Fitting a nanobody to a helical surface of a DinB-like protein

How can a binder cover a hydrophobic patch while accommodating the charges around it? That is the problem posed by this site on a DinB-like domain-containing protein from Paenibacillus. Its helices present alanine, leucine, isoleucine and valine alongside several glutamates, whose carboxylates are costly to remove from water unless they find polar partners.

The target sequence is: MVQTTISGLQSLLKEVPAAFISISPEEVAAPRPGGKWSKLQLLGHLCDSAVNNLSRFIKVQYEPQPLRLALYDQNEWMAAQQHGSATQEEVLALWVSLNQAILRVISGLTSDQLRLLFLKESGETVTLQWLIEDYLEHMKHHLGQIFPDDSRTI

The starting nanobody is: DVQLVESGGGLVQPGGSLRLSCAASGFMPNIFFLGWFRQAPGKEREFIGAIIPDIDIPFYAVSVKGRFTISRDNSKNTLYLQMNSLRPEDTAVYYCAALKLLPGGGGSRYYWGQGTLVTVSS

Co-folded model of the target and the binder:
């Protein structure tokens, strides 16, 4: 069952907004060491992950099985979205809205739908349930980069 | 534009409770959240908590989680902050705030009330 992932997403939707809004505008926009993405860009990347995975979660329900898992170029998405030029409030609002939609979609899935298959470029097949769980794990990874010393927020 | 008027501040003993109100008026489209900030003497303004009006989901800063509760009365266009187990470090001016997202990717804007003073002291 996907209940643990649903609960985890719901928890993050309650916790992340307060933590993110509390970061100063200067800190949130600053590049991380080594020219790495800023915290603003990291949350923007999580928005791009949400858009692409919302599409995957829906398309697998009606396209031929196994559905090829379409990859996206995260750097091209970052450039096109211009996340670094948005306010932290704009990016946060988008992240909240996209994950509300994801929660609505995944909460409506049946056990049979959770067994629907994707084909990864490696040739490995994975279930929709696996991809939903991986979506949350990817989010937690990047939230750890945004909030490296605040384990109580994550 | 949005206008916010706080009320309910005052003097309260440690361990006590106090309820703040924020009456919101004006044109309200594109409000992402309604919430509370506070500013203690000599400190930066601190986020306390907010509620997203369209989906009625509250979220709180770690410093107040479990002690403070945000609620909303949609019929009165009023936001509440219930503060319990108050401590001297909760002494601050409390501000109601609305965060509006500007159309067409035009950024965002906070609208602020005048503030209401809460003093926690014996």
């Amino acid at each position: 069952m996907v209940q643990t992932t649903i609960s985890g997403l719901q928890s993050l939707l309650k916790e992340v907004p307060a933590a993110f809004i509390s970061i100063s505008p200067e800190e949130v926009a600053a590049p991380r060491p080594g020219g790495k993405w800023s915290k603003l860009q990291l949350l923007g990347h999580l928005c791009d992950s949400a858009v692409n995975n919302l599409s995957r979660f829906i398309k697998v329900q009606y396209e031929p099985q196994p559905l090829r898992l379409a990859l996206y170029d995260q750097n091209e998405w970052m450039a096109a979205q211009q996340h670094g030029s948005a306010t932290q409030e704009e990016v946060l609002a988008l992240w909240v809205s996209l994950n509300q939609a994801i929660l609505r979609v995944i909460s409506g899935l049946t056990s049979d739908q959770l067994r629907l298959l994707f084909l990864k470029e490696s040739g490995e097949t994975v279930t929709l349930q696996w991809l939903i769980e991986d979506y949350l794990e990817h989010m937690k990874h990047h939230l750890g980069q945004i909030f490296p010393d605040d384990s109580r927020t994550i | 534009d949005v206008q916010l008027v706080e009320s309910g501040g005052g003097l309260v003993q440690p361990g006590g409770s106090l309820r703040l109100s924020c009456a919101a008026s004006g044109f309200m489209p594109n409000i992402f959240f309604l919430g509370w900030f506070r500013q203690a003497p000599g400190k930066e303004r601190e986020f306390i908590g907010a509620i997203i009006p369209d989906i009625d989901i509250p979220f709180y800063a770690v410093s107040v989680k479990g002690r403070f509760t945000i609620s909303r009365d949609n019929s009165k266009n009023t936001l509440y902050l219930q503060m319990n187990s108050l401590r001297p470090e909760d002494t601050a001016v409390y501000y109601c705030a609305a965060l509006k997202l500007l159309p067409g990717g035009g950024g965002s804007r906070y609208y602020w009330g005048q503030g209401t003073l809460v003093t926690v002291s014996s």

Every structure here is computed, and every statement about binding is drawn from those models rather than from measurement. Numbering runs sequentially along each chain, not by an antibody scheme, and residues belong to the nanobody unless marked as the target's.

In the starting model, CDR1 places F32 against target L92, A93 and V96, and F33 against target I21. In CDR2, I55 meets target Q100 and F59 covers target P17 and A18. From the framework, F47 rests on target A18 and I21, and K65 forms a salt bridge with target E15. CDR3 faces target T87, E89, E90 and A93. Each design is compared with its parent sequence, the best one so far.

What does I57L, an exchange of isomers in CDR2, do to the starting design?

Result: It is predicted to improve binding. I57 only grazes target Q100, whereas L57 lies against target L13 and K14. Moving the branch one carbon farther from the backbone probably lets the side chain reach these residues' nonpolar atoms. I57L is carried forward.

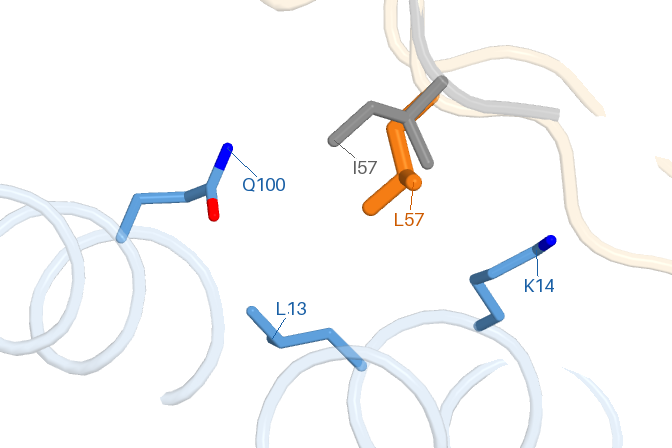
I57L is shown with target L13, K14 and Q100, with the old side chain in gray, the new one in orange and target residues in blue. The close-ups each come from a single predicted structure, whose polar contacts are dashed; the text goes by what most predictions agree on, which may be fewer bonds.

Can an aromatic ring move from CDR2 to CDR3, as in F59L+L99F?

Result: The design scores far below the parent sequence. In the parent, F59 covers target P17 and A18, and L99 leans on target E89; the variant cannot be placed reliably. Leucine may be a poor substitute for a flat ring against proline, or phenylalanine may crowd position 99, but the two effects are not separated.

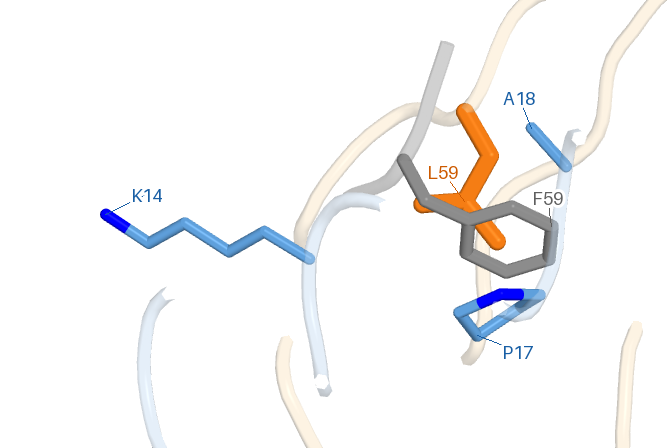
F59L is shown with target K14, P17 and A18.

How does I55V+S108L+Y110V fare, with aliphatic side chains at all three positions?

Result: It brings a large predicted loss. In the parent, I55 touches target Q100, while S108 and Y110 in CDR3 hydrogen-bond to target T87 and E89, respectively. No dependable complex emerges for the variant. Removing both hydroxyls is a plausible cause, though shortening I55 may contribute.

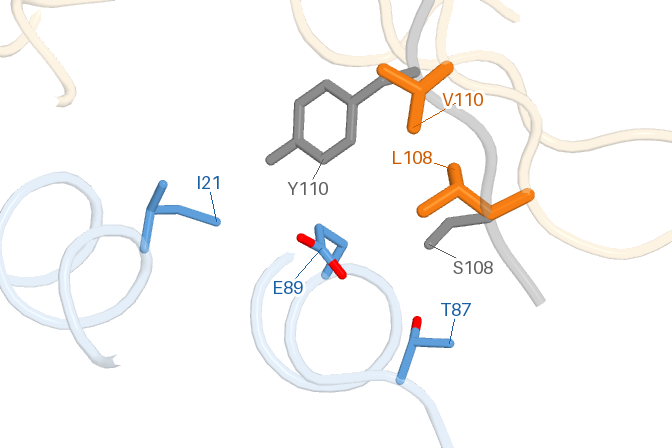
S108L and Y110V are overlaid on the parent's pose, with target I21, T87 and E89.

What follows from F33V+L101T, which puts smaller, beta-branched residues in CDR1 and CDR3?

Result: The pair is strongly disfavored by the calculation. F33 normally covers target I21, and L101 sits against target E90 and A93. The shorter replacements may leave either patch uncovered, but the variant's position is too uncertain to tell.

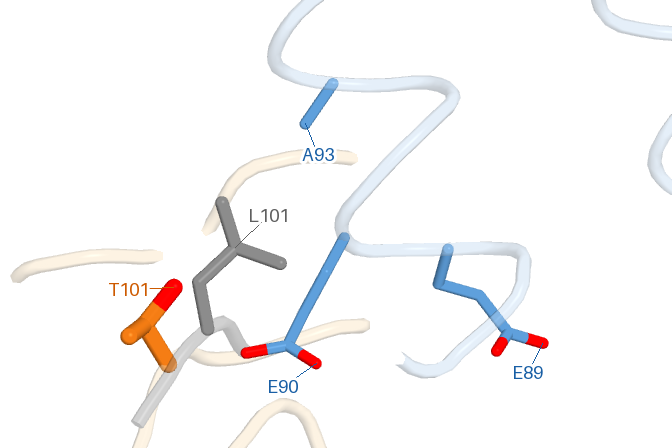
L101T is overlaid on the parent's pose, with target E89, E90 and A93.

What happens with the single CDR3 substitution S108F?

Result: It is predicted to be highly damaging. The serine hydroxyl bonds to target T87, and with phenylalanine there the model finds no convincing binding mode. Because the change stands alone, it suggests that this position needs a small side chain, a hydrogen-bonding one, or both.

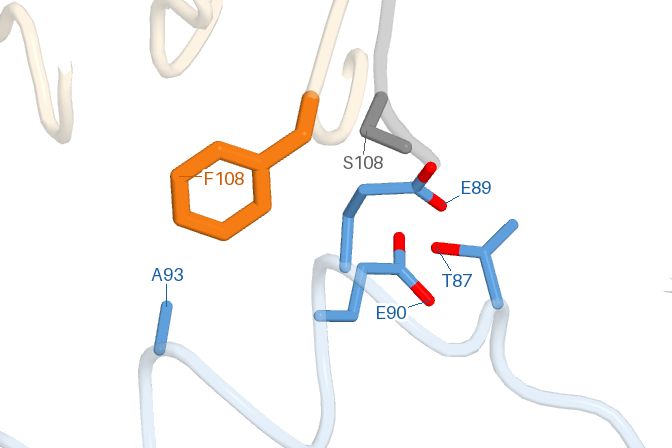
S108F is shown with target T87, E89, E90 and A93.

Does histidine suit the CDR3 position beside the target's glutamates, as in L101H?

Result: L101H is predicted to impair binding severely. Leucine's contacts with target E90 and A93 give way to an unresolved complex. Although glutamate ends in a charge, its stem is hydrocarbon, and that stem and the nearby alanine probably suit an aliphatic partner better than a polar ring.

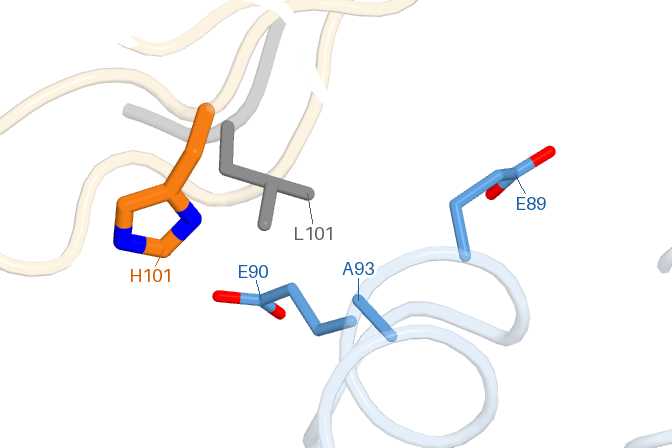
L101H is superimposed on the parent's pose, with target E89, E90 and A93.

What if a positive charge moves along CDR3, through K100Q+G106R?

Result: This is a predicted gain. Position 100 has no lasting target contact before or after, and R106, like the glycine, only brushes target E90. The salt bridge from K65 to target E15 even disappears, so the contacts do not explain the outcome. Both substitutions join I57L in the parent sequence.

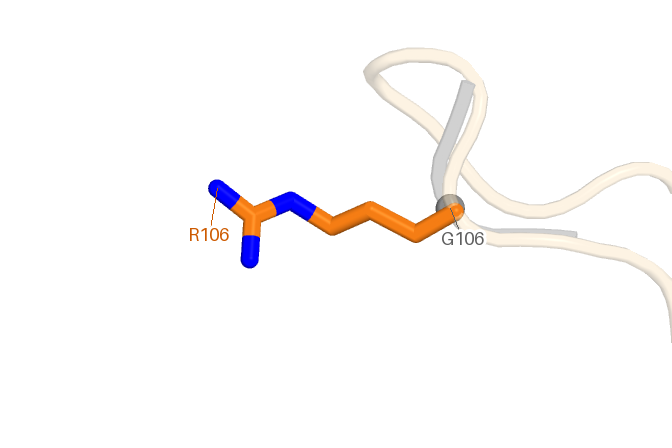
G106R is shown with no target residue near enough to be drawn.

How does the new parent respond to F32V+I55L+F59V, which keeps all three positions hydrophobic?

Result: The variant scores far below it. The parent sets F32 on target L92, A93 and V96, I55 on target Q100, and F59 on target P17 and A18, but no trustworthy arrangement is found after the change. Valines probably cannot cover what the two rings do, although no single substitution can be blamed.

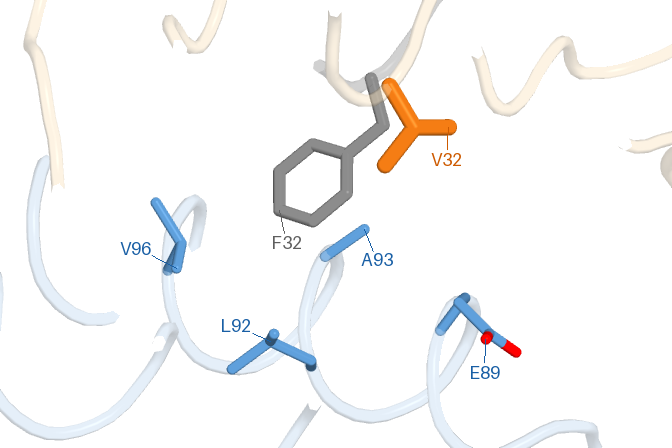
F32V is overlaid on the parent's pose, with target E89, L92, A93 and V96.

What comes of Y110R, which gives CDR3 another positive charge facing an acidic surface?

Result: The predicted loss is large. Y110 both hydrogen-bonds to target E89 and lies against it. R110 forms a salt bridge with that glutamate but gives up the packing, and L57 loses touch with target K14. An exposed ion pair competes with water, and here it may not repay the cost of fitting in a long, flexible, charged side chain.

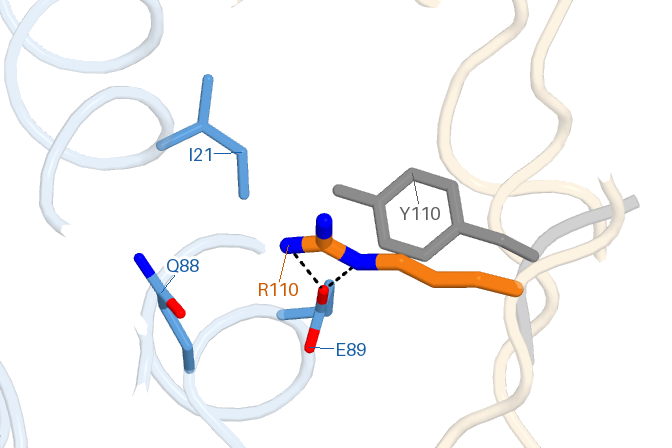
Y110R is shown with target I21, Q88 and E89.

Where does F59H+L101V rank, with a polar ring in CDR2 and a shorter side chain in CDR3?

Result: It scores far below the parent sequence. Neither the contacts of F59 with target P17 and A18 nor those of L101 with target E90 and A93 can be followed in the poorly defined complex. Histidine may match the nonpolar proline and alanine badly, though the valine could share the responsibility.

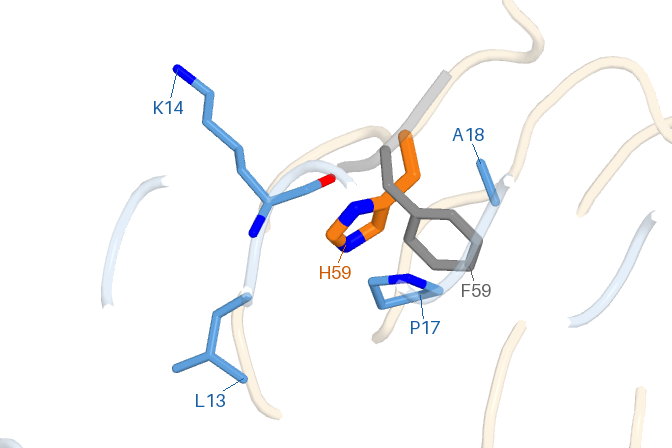
F59H is shown with target L13, K14, P17 and A18.

What is the effect of reworking CDR3 with L101K+G107V+Y110T?

Result: The calculation heavily disfavors it. In the parent, L101 meets target E90 and A93, the G107 backbone hydrogen-bonds to target E90, and Y110 engages target E89. The variant has no reliable docking geometry. Lysine may put charge where nonpolar packing is preferred, valine may restrict a bend that glycine allows, and threonine lacks tyrosine's reach.

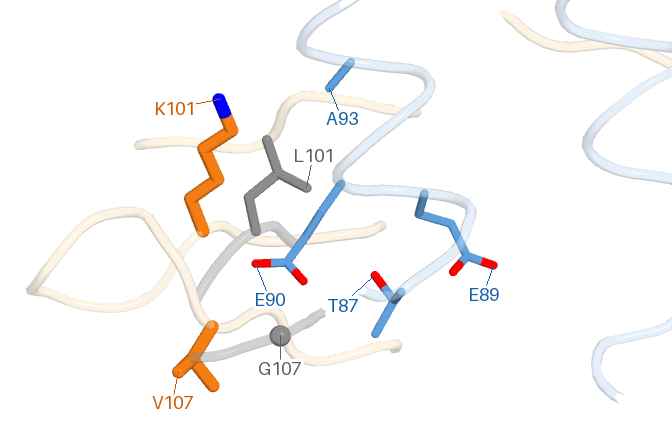
L101K and G107V are superimposed on the parent's pose, with target T87, E89, E90 and A93.

What about L34I+L99V+Q100E, two aliphatic exchanges and an added negative charge?

Result: The combination is predicted to be advantageous. V99 keeps leucine's contact with target E89, while positions 34 in CDR1 and 100 in CDR3 still make no consistent target contact. F32 and L101 now also reach target E89, and K65 regains target E15, although L57 leaves target K14. The smaller valine may let its neighbors close around the glutamate, but its share is not isolated. All three substitutions enter the parent sequence.

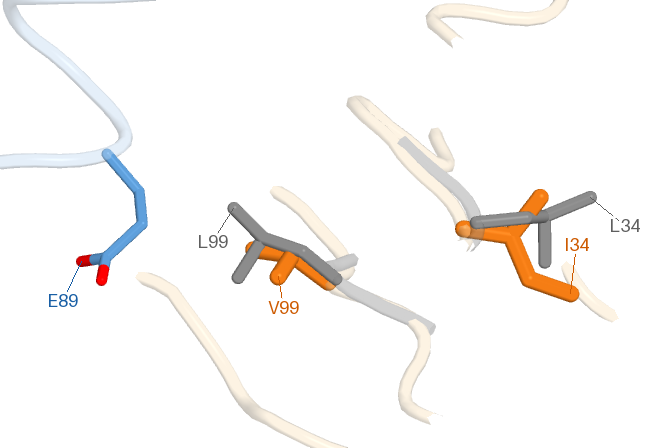
L99V and L34I are shown with target E89.

How does F32W+I55T+G107K, with one change in each CDR, compare with this parent?

Result: It is predicted to impair binding. W32 retains phenylalanine's contacts with target E89, L92 and A93, but T55 hardly reaches target Q100, and K107 skims target T87 instead of making the backbone bond to target E90. Also lost are the contacts of I52, V62 and L101 with target V96, R152 and E90, respectively. New hydrogen bonds, from G105 to the target T87 backbone and from R106 to target Q82, apparently do not compensate, even with S108 now resting on target T87.

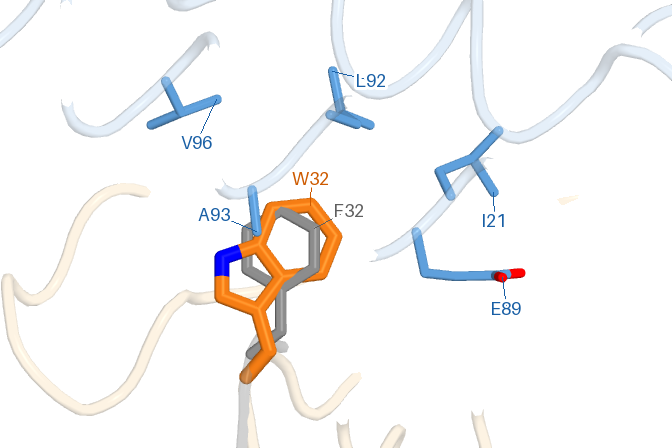
F32W is shown with target I21, E89, L92, A93 and V96.

What does trimming two CDR3 side chains with L101V+Y110T do?

Result: The design scores below the parent sequence. V101 keeps target E90 but not E89, and T110 has none of tyrosine's hold on target E89. F32 also loses that glutamate, and the bridge from K65 to target E15 opens. Thinner coverage of target E89 is a likely cause. A defined complex survives, hinting that the accompanying substitutions mattered when L101V and Y110T appeared earlier, though the parent has since changed.

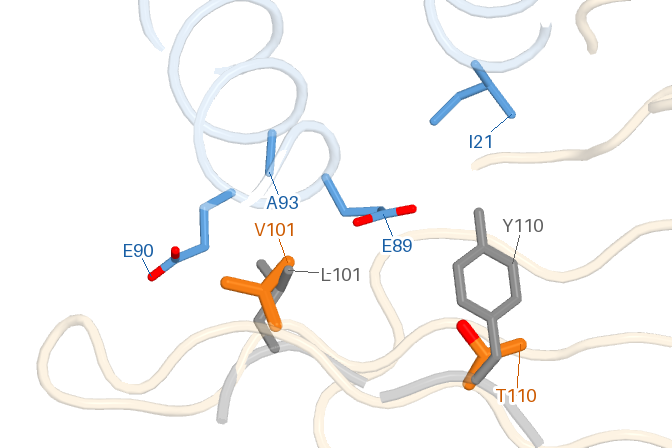
L101V and Y110T are shown with target I21, E89, E90 and A93.

How do the aromatic replacements I55H+G105Y+Y110F fare?

Result: Together they are predicted to be very damaging. In the parent, I55 contacts target Q100, G105 lies at the edge of target E90, and Y110 bonds to target E89. The variant's placement is uncertain. F110 lacks the bonding hydroxyl, but bulk at position 105 or polarity at position 55 could matter as much.

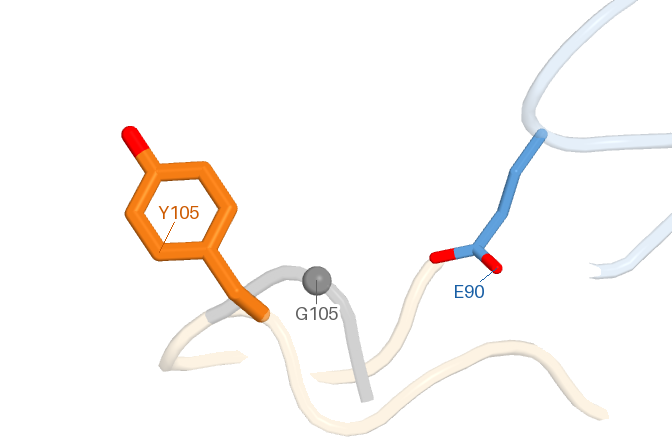
G105Y is overlaid on the parent's pose, with target E90.

What happens when P53L+V99L replaces a CDR2 proline and returns leucine to position 99?

Result: There is a predicted loss. Position 53 makes no persistent target contact either way, and L99 still meets target E89. However, F32 and L101 both lose that glutamate, F32 trades target L92 for V96, and L57 regains target K14. This largely reverses the packing changes that accompanied L99V, which supports a role for valine, although losing proline's rigidity may also count.

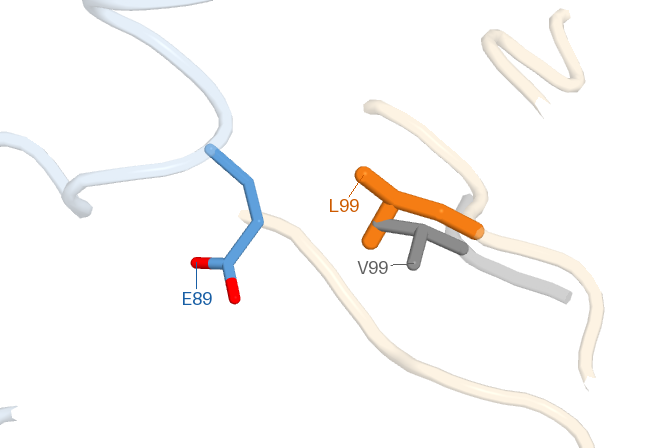
V99L is shown with target E89.

Can S108Y, which keeps a hydroxyl on a larger side chain, stand in for the CDR3 serine?

Result: It is strongly disfavored by the calculation. S108 hydrogen-bonds to target T87 and E89 in this parent, and the tyrosine variant yields no credible complex. Taken with S108F, this suggests that a hydroxyl is not enough and that the side chain must also be short.

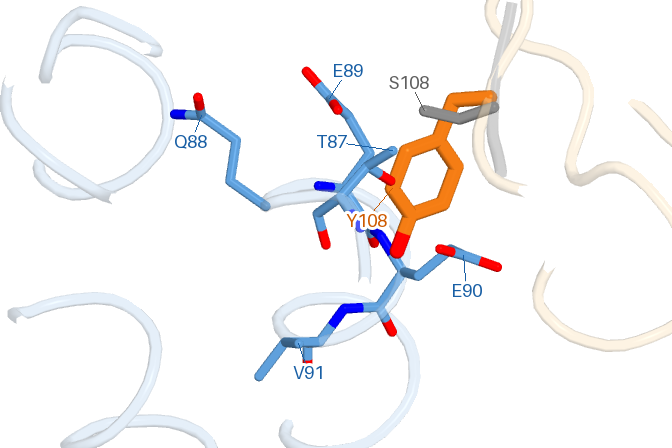
S108Y is superimposed on the parent's pose, with target T87, Q88, E89, E90 and V91.

The best design of the series carries L34I+I57L+L99V+K100E+G106R relative to the start. It scores far above the starting nanobody, and its interface is predicted with confidence.

Its sequence is: DVQLVESGGGLVQPGGSLRLSCAASGFMPNIFFIGWFRQAPGKEREFIGAIIPDIDLPFYAVSVKGRFTISRDNSKNTLYLQMNSLRPEDTAVYYCAAVELLPGGRGSRYYWGQGTLVTVSS

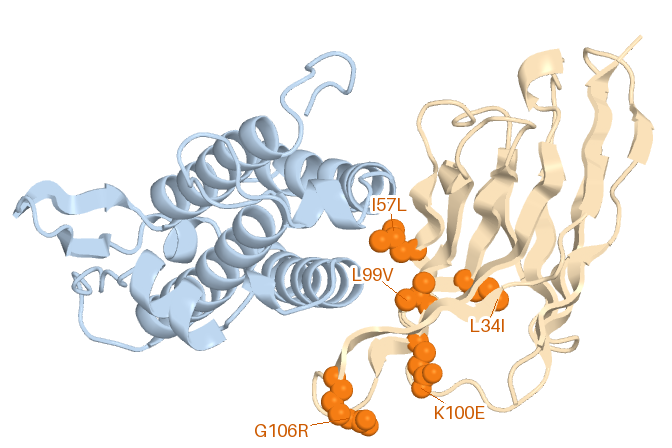
The final complex is shown with the target in pale blue, the nanobody in pale orange and the side chains that differ from the start as orange spheres.

What, then, does this target want from a binder? The predictions favor broad hydrophobic coverage of its helices: F32 over target E89, L92 and A93, F59 over target P17 and A18, and F33, F37 and F47 around target I21. I52 and I55 add aliphatic contacts with target V96 and Q100, and leucine is preferred to isoleucine at position 57. In the framework, V62 meets target R152 and K65 pairs with target E15, though that salt bridge appears dispensable.

Around target T87, E89 and E90, the calculation favors aliphatic packing from V99 and L101, together with hydrogen bonds from the G107 backbone, a small S108 and an aromatic Y110. I34, E100 and R106 belong to the favored combination, but their individual contributions, like that of V99, are unknown. The clearest things to avoid are a bulky ring at position 108, histidine at 101 and arginine at 110; replacing the phenylalanines at 32, 33 and 59 with smaller residues is also disfavored, though only seen alongside other changes. On this acidic site, close fit and well-placed hydrogen bonds are predicted to count for more than simply supplying opposite charge.